# Tuning a minibinder against an Algoriphagus PIN-domain protein

The surface this binder covers brings together one face of a target helix, the loop that follows it, the edge of some strands and both ends of the chain. The target is a predicted nucleic acid-binding protein from Algoriphagus that contains a PIN domain, and the binder is a helical protein of 69 residues. All structures and binding outcomes here come from computed predictions, not measurements.

Target sequence: MVKIFLDTNVILDLLGKREPFYEDAKLFLNLHSNGLARLQIAESSLGNLYYLAFNVYKLEYSEFTLSEFITVCDILSAGKEVIYKSLNSNFKDKEDALQYYTALVNRCDFLITRDKKDFKYADEIPVISPKEFFAN

Starting binder: MTREEKEAAVEASKEIFQHGSQKQKNGLLRVMRAAARKDPAQLQEVYEMVRNDPGFSPEFVDLVRLKMQ

The two are predicted to dock like this:
Amino acid sequence: MVKIFLDTNVILDLLGKREPFYEDAKLFLNLHSNGLARLQIAESSLGNLYYLAFNVYKLEYSEFTLSEFITVCDILSAGKEVIYKSLNSNFKDKEDALQYYTALVNRCDFLITRDKKDFKYADEIPVISPKEFFAN
Amino acid sequence: MTREEKEAAVEASKEIFQHGSQKQKNGLLRVMRAAARKDPAQLQEVYEMVRNDPGFSPEFVDLVRLKMQ
């Protein structure tokens, strides 16, 4: 089944229902519920997601919302070799590198991000925005 | 995928093709193209499933066939 990796900001758009971005991001949930794709997140992103959801954005019902989201996701492990690749990469943001290499070693078919420029060195997986994914 | 999972995905695809928004159709097409590259034999099985079932429109059958190519 097609594996769609979601970066942290897309996940926050879903959890916080952040418009105008939520309009397109929510369609990934529909792909999953229809059995057309598997949604993928990096385990290494969960600490950041907890911090942002509970402490920065203080999302309403965030424990429940995050629990529901995790139910529909595959949680991908990185491991030591992925961490070394991310640290040694040309990425300006090493957390973005960690997400990319986690997606790569787990054979994700797409990496979804609103900020494609941050992933310009990601050349082995299609990097595409939610808007572009659902555009003609 | 199990046969049941394939049948459910095909039925969902038919619903999106017939009644989905343009964005849902666009997403479906992108996923189908990726699935065809990932597992061409599975897409062939889906084509055989839909071509012989009068519950699927000729347009949907043609869509599946085109994604095999």
């Amino acid at each position: 089944m097609v594996k769609i990796f979601l970066d942290t900001n897309v996940i926050l758009d879903l959890l916080g229902k952040r418009e105008p971005f939520y309009e397109d991001a929510k369609l990934f949930l529909n792909l999953h519920s229809n059995g057309l794709a598997r949604l993928q997140i990096a385990e290494s992103s969960l600490g950041n997601l907890y911090y942002l959801a509970f402490n920065v954005y203080k999302l309403e019902y965030s424990e429940f919302t995050l629990s529901e989201f995790i139910t529909v996701c595959d949680i991908l492990s990185a491991g030591k070799e992925v961490i070394y690749k991310s640290l040694n990469s040309n990425f300006k943001d090493k957390e973005d590198a960690l997400q990319y290499y986690t997606a790569l070693v787990n054979r994700c078919d797409f990496l979804i991000t609103r900020d494609k420029k941050d992933f310009k060195y990601a050349d082995e997986i299609p990097v595409i925005s939610p808007k572009e994914f659902f555009a003609n | 995928m199990t046969r049941e999972e394939k049948e459910a995905a095909v039925e969902a695809s038919k619903e999106i093709f017939q009644h989905g928004s343009q964005k849902q159709k666009n997403g479906l097409l992108r996923v189908m193209r990726a699935a065809a590259r990932k597992d061409p034999a599975q897409l062939q099985e889906v084509y055989e499933m839909v071509r012989n079932d009068p519950g699927f429109s000729p347009e949907f059958v043609d869509l599946v066939r085109l994604k095999m190519q």

The binder's second helix makes most of the contacts. Mutations are always in the binder, and each design is compared with its parent, the best design up to that point.

## Design 1: L43F

L43, in helix 3, has no lasting contact with the target. Here the mutation is predicted to improve binding, and it is carried forward. F43 does not reach the target either, so the contacts offer no explanation.

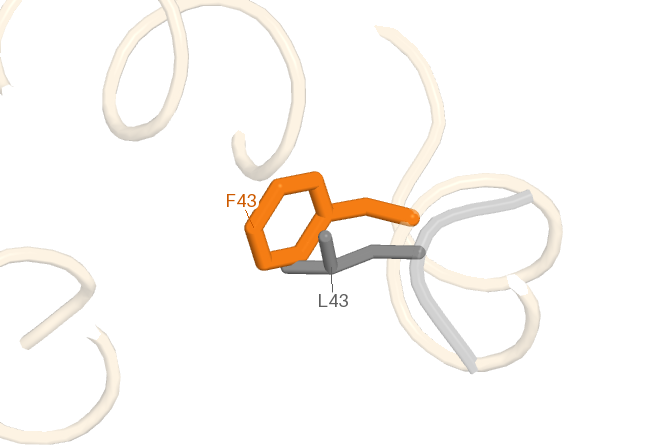
L43F has no target residue near enough to draw; in the close-ups, old side chains are gray, new ones orange and target residues blue. Dashes in these pictures mark polar contacts in a single prediction; the text follows the consensus of the predictions, so the two can differ.

## Design 2: K6I/A9K/S57T

A9, in helix 1, grazes target N34, G35 and L36, while K6 and the loop residue S57 lie off the interface. The variant looks neither better nor worse than the parent in the prediction, so the parent stays. K9 rests against target M1 and hydrogen-bonds to the backbone of target G35, without a net gain.

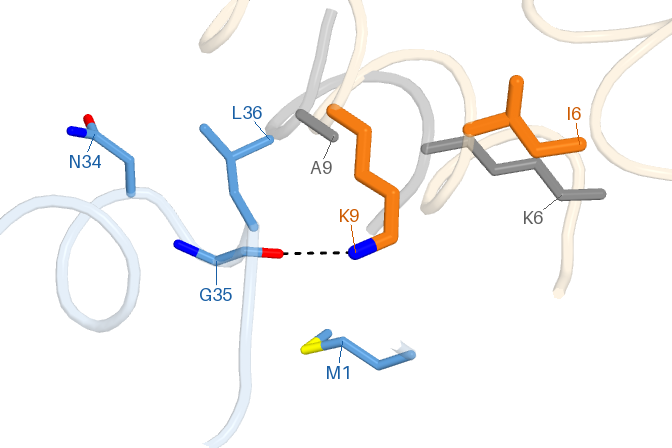
A9K and K6I, with target M1, N34, G35 and L36.

## Design 3: G27F/K38L

Both sit in helix 2. G27 lightly touches target F133 and F134. K38 forms a salt bridge with target D109 and lies against target M1, hydrogen-bonding to its backbone. The model estimates far weaker binding and cannot place the binder reliably. Phenylalanine may not fit where glycine sat, and leucine cannot form the salt bridge; either could be responsible.

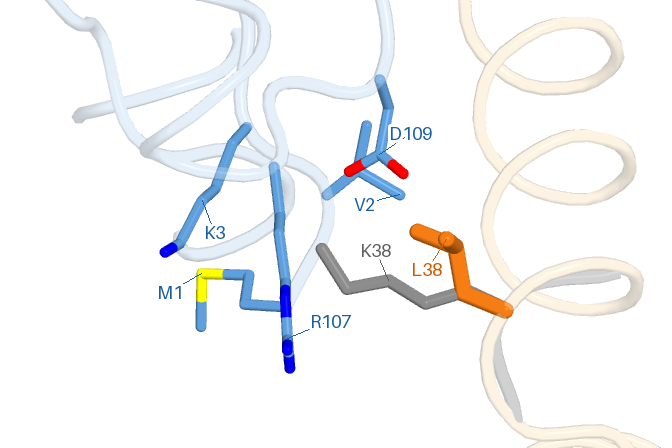
K38L, overlaid on the parent's pose, with target M1, V2, K3, R107 and D109.

## Design 4: V31R/A35R

Binder V31 nestles among target V2, L31, L36 and F133, and A35, a turn along the helix, brushes target V2. The predicted outcome is a severely destabilized complex, with no trustworthy pose. Long, charged side chains probably suit this hydrophobic patch poorly, though their effects cannot be separated.

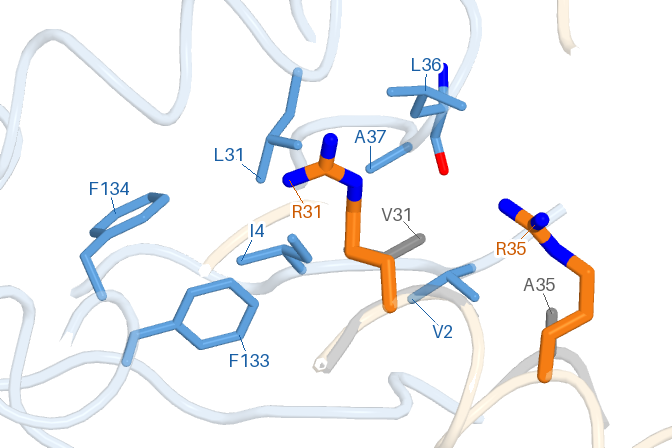
V31R and A35R, overlaid on the parent's pose, with target V2, L31, L36 and F133 among the surrounding residues.

## Design 5: L28H/R30K/K38Q

Binder L28 leans on target L36, and K38 pairs with target D109. R30 lies against target F110, I128 and F133 and hydrogen-bonds to the backbones of E132, F133 and A135. Together, these mutations are expected to worsen binding greatly.

H28 still meets target L36, but K30 retains only the contact with F133, and Q38 trades the salt bridge for a hydrogen bond. Lysine keeps arginine's charge but lacks the guanidinium group that can serve several backbone carbonyls at once, which plausibly accounts for part of the loss.

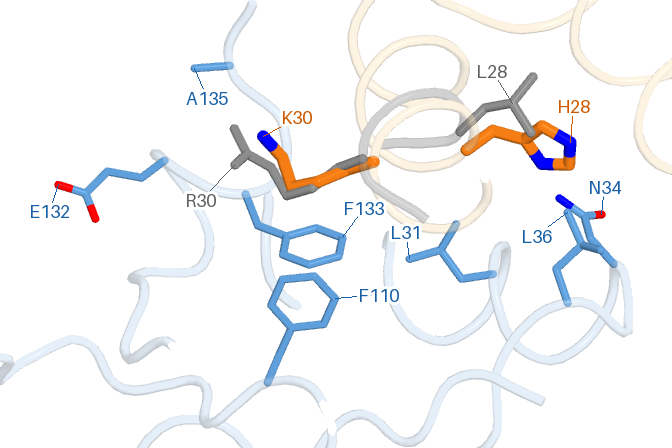
R30K and L28H, with target residues including L36, F110, E132, F133 and A135.

## Design 6: M1I/S13N/V31L

Binder M1 and S13 graze target M1 and L36, respectively, and V31 occupies the hydrophobic patch. As modelled, the variant looks like a much worse binder. I1 and N13 lose their slight contacts, yet L31 keeps valine's partners and adds target A37, while binder A12 gains target L36. The larger leucine may disturb a close fit, but the contacts do not settle the cause.

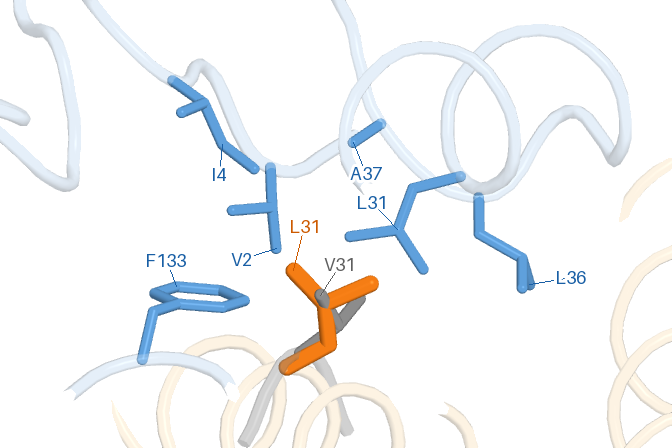
V31L, with target V2, I4, L31, L36, A37 and F133.

## Design 7: K38F

This mutation replaces only the lysine that engages target D109 and M1. The model estimates that it diminishes binding. F38 merely skims D109, and the salt bridge and backbone hydrogen bond are gone. This argues that the lysine's polar interactions matter, consistent with the losses in designs carrying leucine or glutamine here.

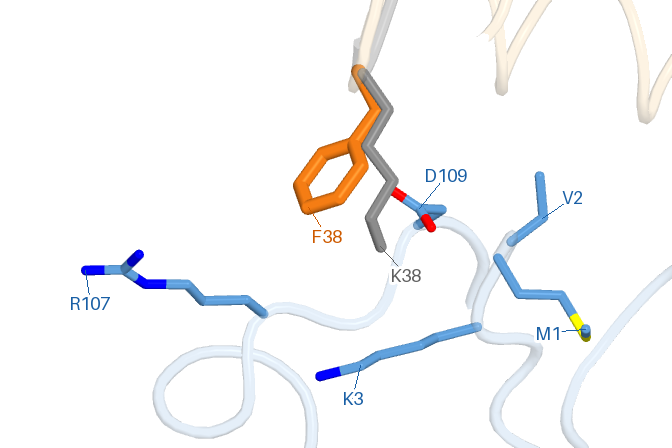
K38F, with target M1, V2, K3, R107 and D109.

## Design 8: A12Q/G27V/V31S

Binder A12 rests on target N34, G27 lies beside target F133 and F134, and V31 sits in the hydrophobic patch. The computed complex is greatly destabilized, and its arrangement is uncertain. Serine offers less nonpolar surface than valine, while the other mutations add bulk near the target. Any of them could contribute.

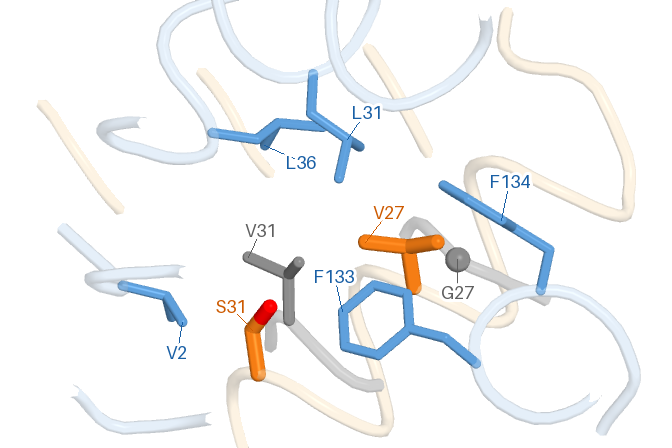
V31S and G27V, with target V2, L31, L36, F133 and F134.

## Design 9: A9Q

Binder A9 makes only glancing contact with target N34, G35 and L36. Glutamine here leaves predicted binding about where it was, and is not kept. Q9 hydrogen-bonds to the backbone of target G35 and settles against L36. At the rim, such a bond may do little more than replace one to water.

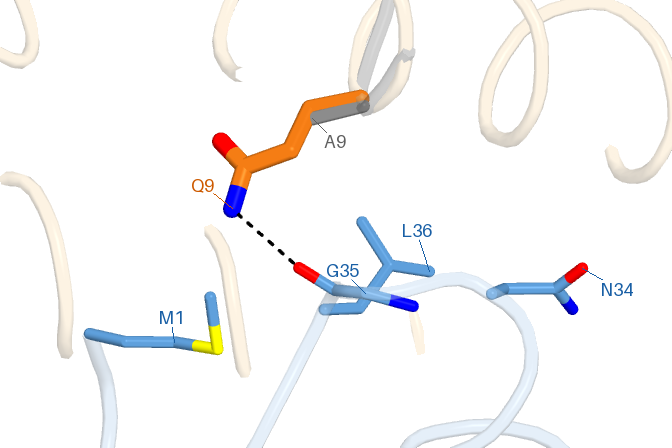
A9Q, with target M1, N34, G35 and L36.

## Design 10: K6I/Q24E

K6 is off the interface, and Q24, in helix 2, brushes target L27 and N30. The variant looks like a better binder in the prediction and becomes the parent. I6 makes no lasting contact and E24 keeps the same light ones, so the gain is unexplained. K6I also appeared in the neutral design 2, but neither mutation is tested alone.

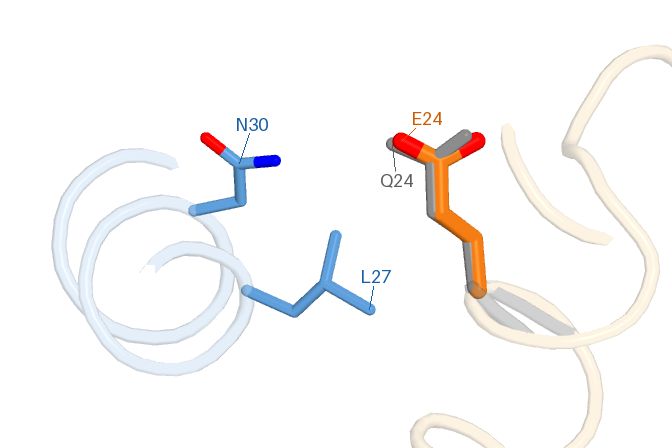
Q24E, with target L27 and N30.

## Design 11: A12T/A34D

Binder A12 meets target N34, and A34, in helix 2, tucks against target V2 and F110. The model estimates a large drop in binding. T12 keeps its contact, but D34 loses target V2 and brings a negative charge close to target D109. Binder V31 also loses target F133, and binder M1 and K38 no longer rest on target M1. Charge repulsion is a likely contributor, although A12T may share the blame.

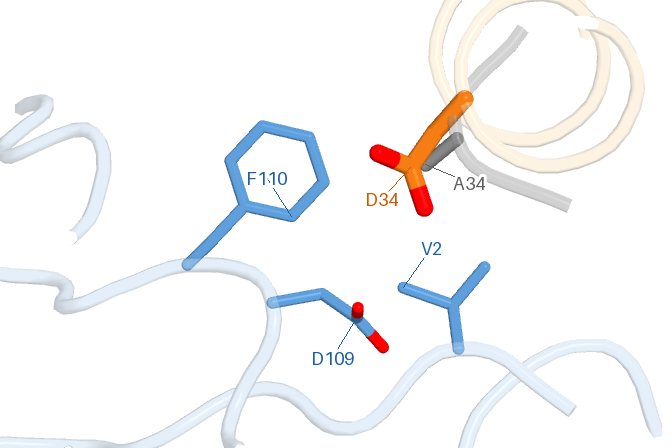
A34D, with target V2, D109 and F110.

## Design 12: M32H/F60E/K67Q

M32 in helix 2 and F60 and K67 in helix 4 have no lasting target contacts. The predicted outcome is a more stable complex, and all three mutations are carried forward. The new side chains also stay off the target, but binder A12 now reaches target L36. A small shift in the helices might explain this, with no single mutation identifiable as the cause.

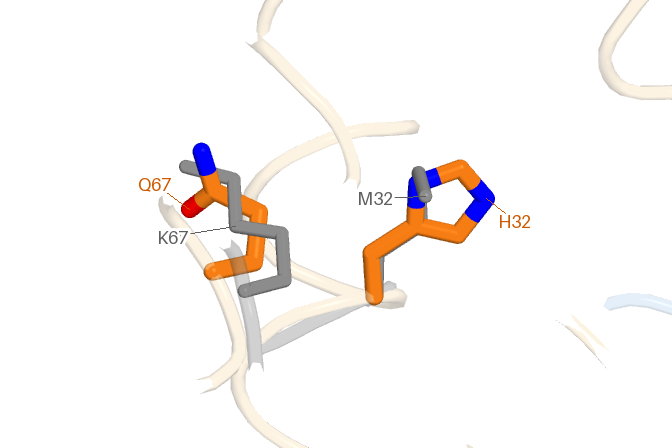
M32H and K67Q, with no target residue near enough to draw.

## Design 13: V46F/E59F

V46 in helix 3 and E59 in helix 4 both lie away from the target. These mutations are expected to leave binding essentially alone, and the parent stays. Neither phenylalanine finds a partner on the target.

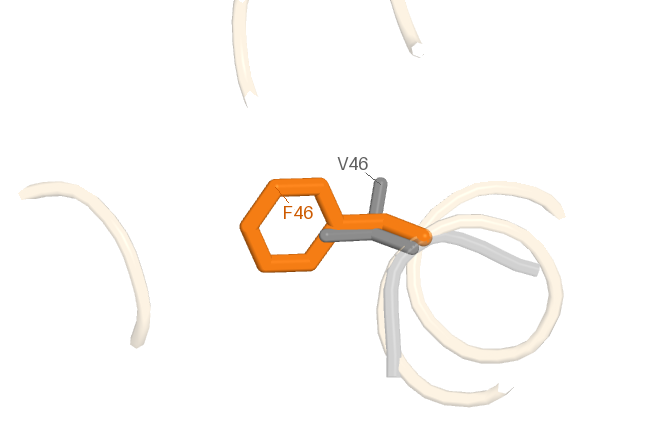
V46F, with no target residue near enough to draw.

## Design 14: V31D

Here the valine among target V2, L31, L36 and F133 is changed on its own. The variant looks like a far worse binder in the prediction, with no dependable pose. Burying a carboxylate among nonpolar side chains is probably very costly. Designs with arginine, leucine or serine here also fare badly, suggesting that both hydrophobicity and shape matter.

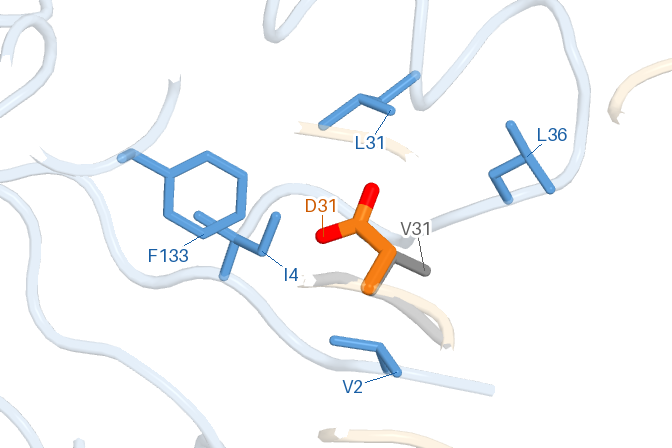
V31D, overlaid on the parent's pose, with target V2, I4, L31, L36 and F133.

## Design 15: E7R/Q44L/R65K

These residues, in helices 1, 3 and 4, make no lasting contact with the target. The model estimates that the mutations sharply diminish binding. The replacements stay off the interface, yet binder M1 and K38 no longer rest on target M1, and A12 loses target L36. The effect is presumably indirect, perhaps through the arrangement of the helices.

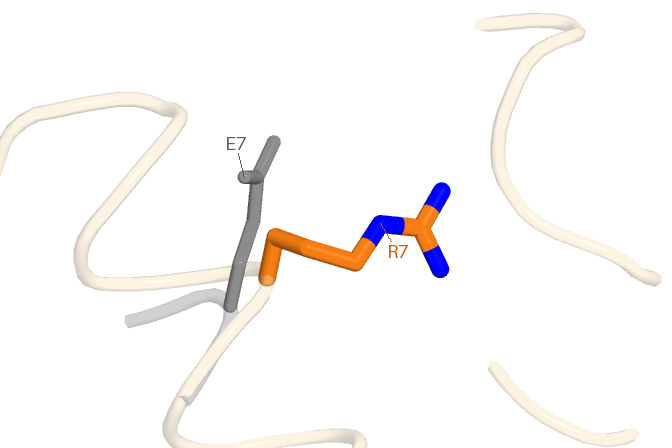
E7R, with no target residue near enough to draw.

## Design 16: A9G/G27A/A35K

Each original residue touches the target lightly: A9 at G35 and L36, G27 at F133 and F134, and A35 at V2. The computed complex is much less stable.

A27 now presses against target L31, F133 and F134, K35 lies on target V2, and binder E24 hydrogen-bonds to target N30. Meanwhile, binder M1, G9 and A12 lose their contacts. Added bulk on helix 2 may lever helix 1 away, or glycine may weaken that helix.

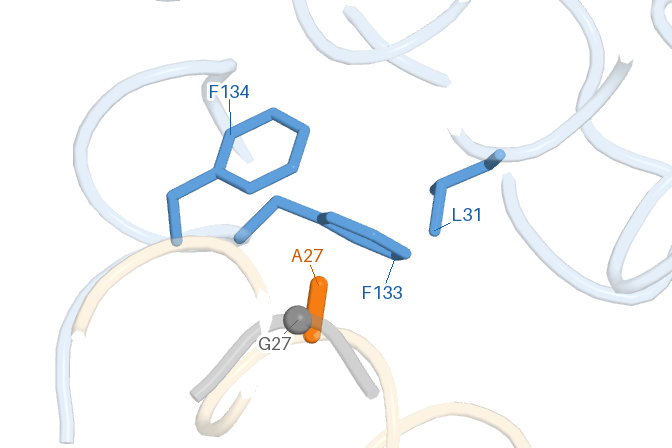
G27A, with target L31, F133 and F134.

## Design 17: M1A/S13T

Binder M1 rests on target M1, and S13 grazes target L36. This pair leaves predicted binding about the same and is not kept. Both contacts disappear, which suggests that they contribute little.

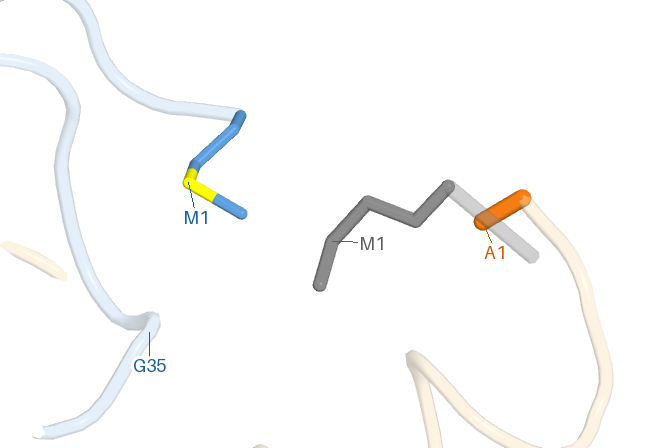
M1A, with target M1 and G35.

## Design 18: A9K/H19N/Q22E

Binder A9 skims target G35 and L36, while H19 in helix 1 and Q22 in helix 2 are off the interface. The variant looks like a worse binder in the prediction. K9 only brushes target M1, G35 and L36, and binder M1 and K38 no longer lie against target M1. A9K was tolerated in design 2, so the other mutations or the different parent may be responsible.

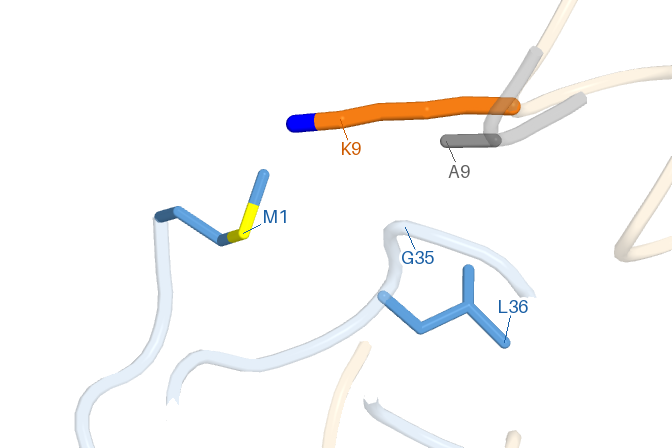
A9K, with target M1, G35 and L36.

## The resulting binder

The best is design 12, which carries K6I/Q24E/M32H/L43F/F60E/K67Q. It is predicted to bind far better than the starting binder, with a confidently modelled interface. Its main contact residues are unchanged, so the gains appear to be largely indirect.

Final binder: MTREEIEAAVEASKEIFQHGSQKEKNGLLRVHRAAARKDPAQFQEVYEMVRNDPGFSPEEVDLVRLQMQ

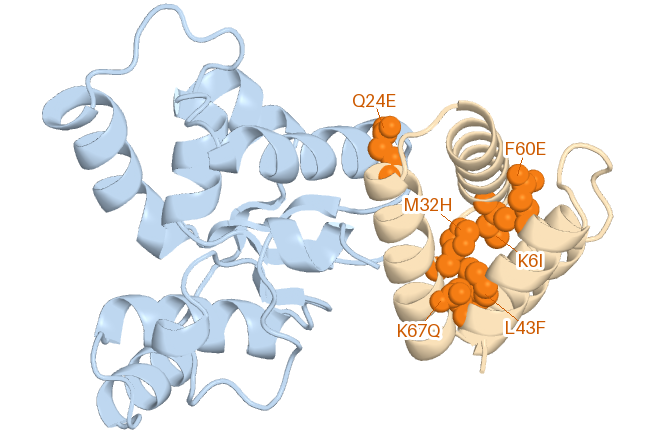
The final complex, with the target in pale blue, the binder in pale orange and the side chains that differ from the start as orange spheres.

## What this target wants

The predictions favor keeping the contact face of helix 2 intact. Binder position 31 wants a compact hydrophobe, valine, against target V2, L31, L36 and F133, and position 38 wants lysine beside target D109. Arginine at 30 appears suited to the target's C-terminal backbone, and small residues at G27, A34 and A35 appear to allow a close approach, though these positions change only alongside others.

Binder K23 forms salt bridges with target E23 and D24, and N26 hydrogen-bonds to the backbone of target F134; neither is tested by mutation. Binder A12 and L28 cover the region around target N34 and L36.

The predictions disfavor charge in the hydrophobic patch, an acid near target D109 and extra bulk at the closely fitted positions. Added contacts at the rim bring no clear benefit, while mutations away from the interface can move predicted binding in either direction.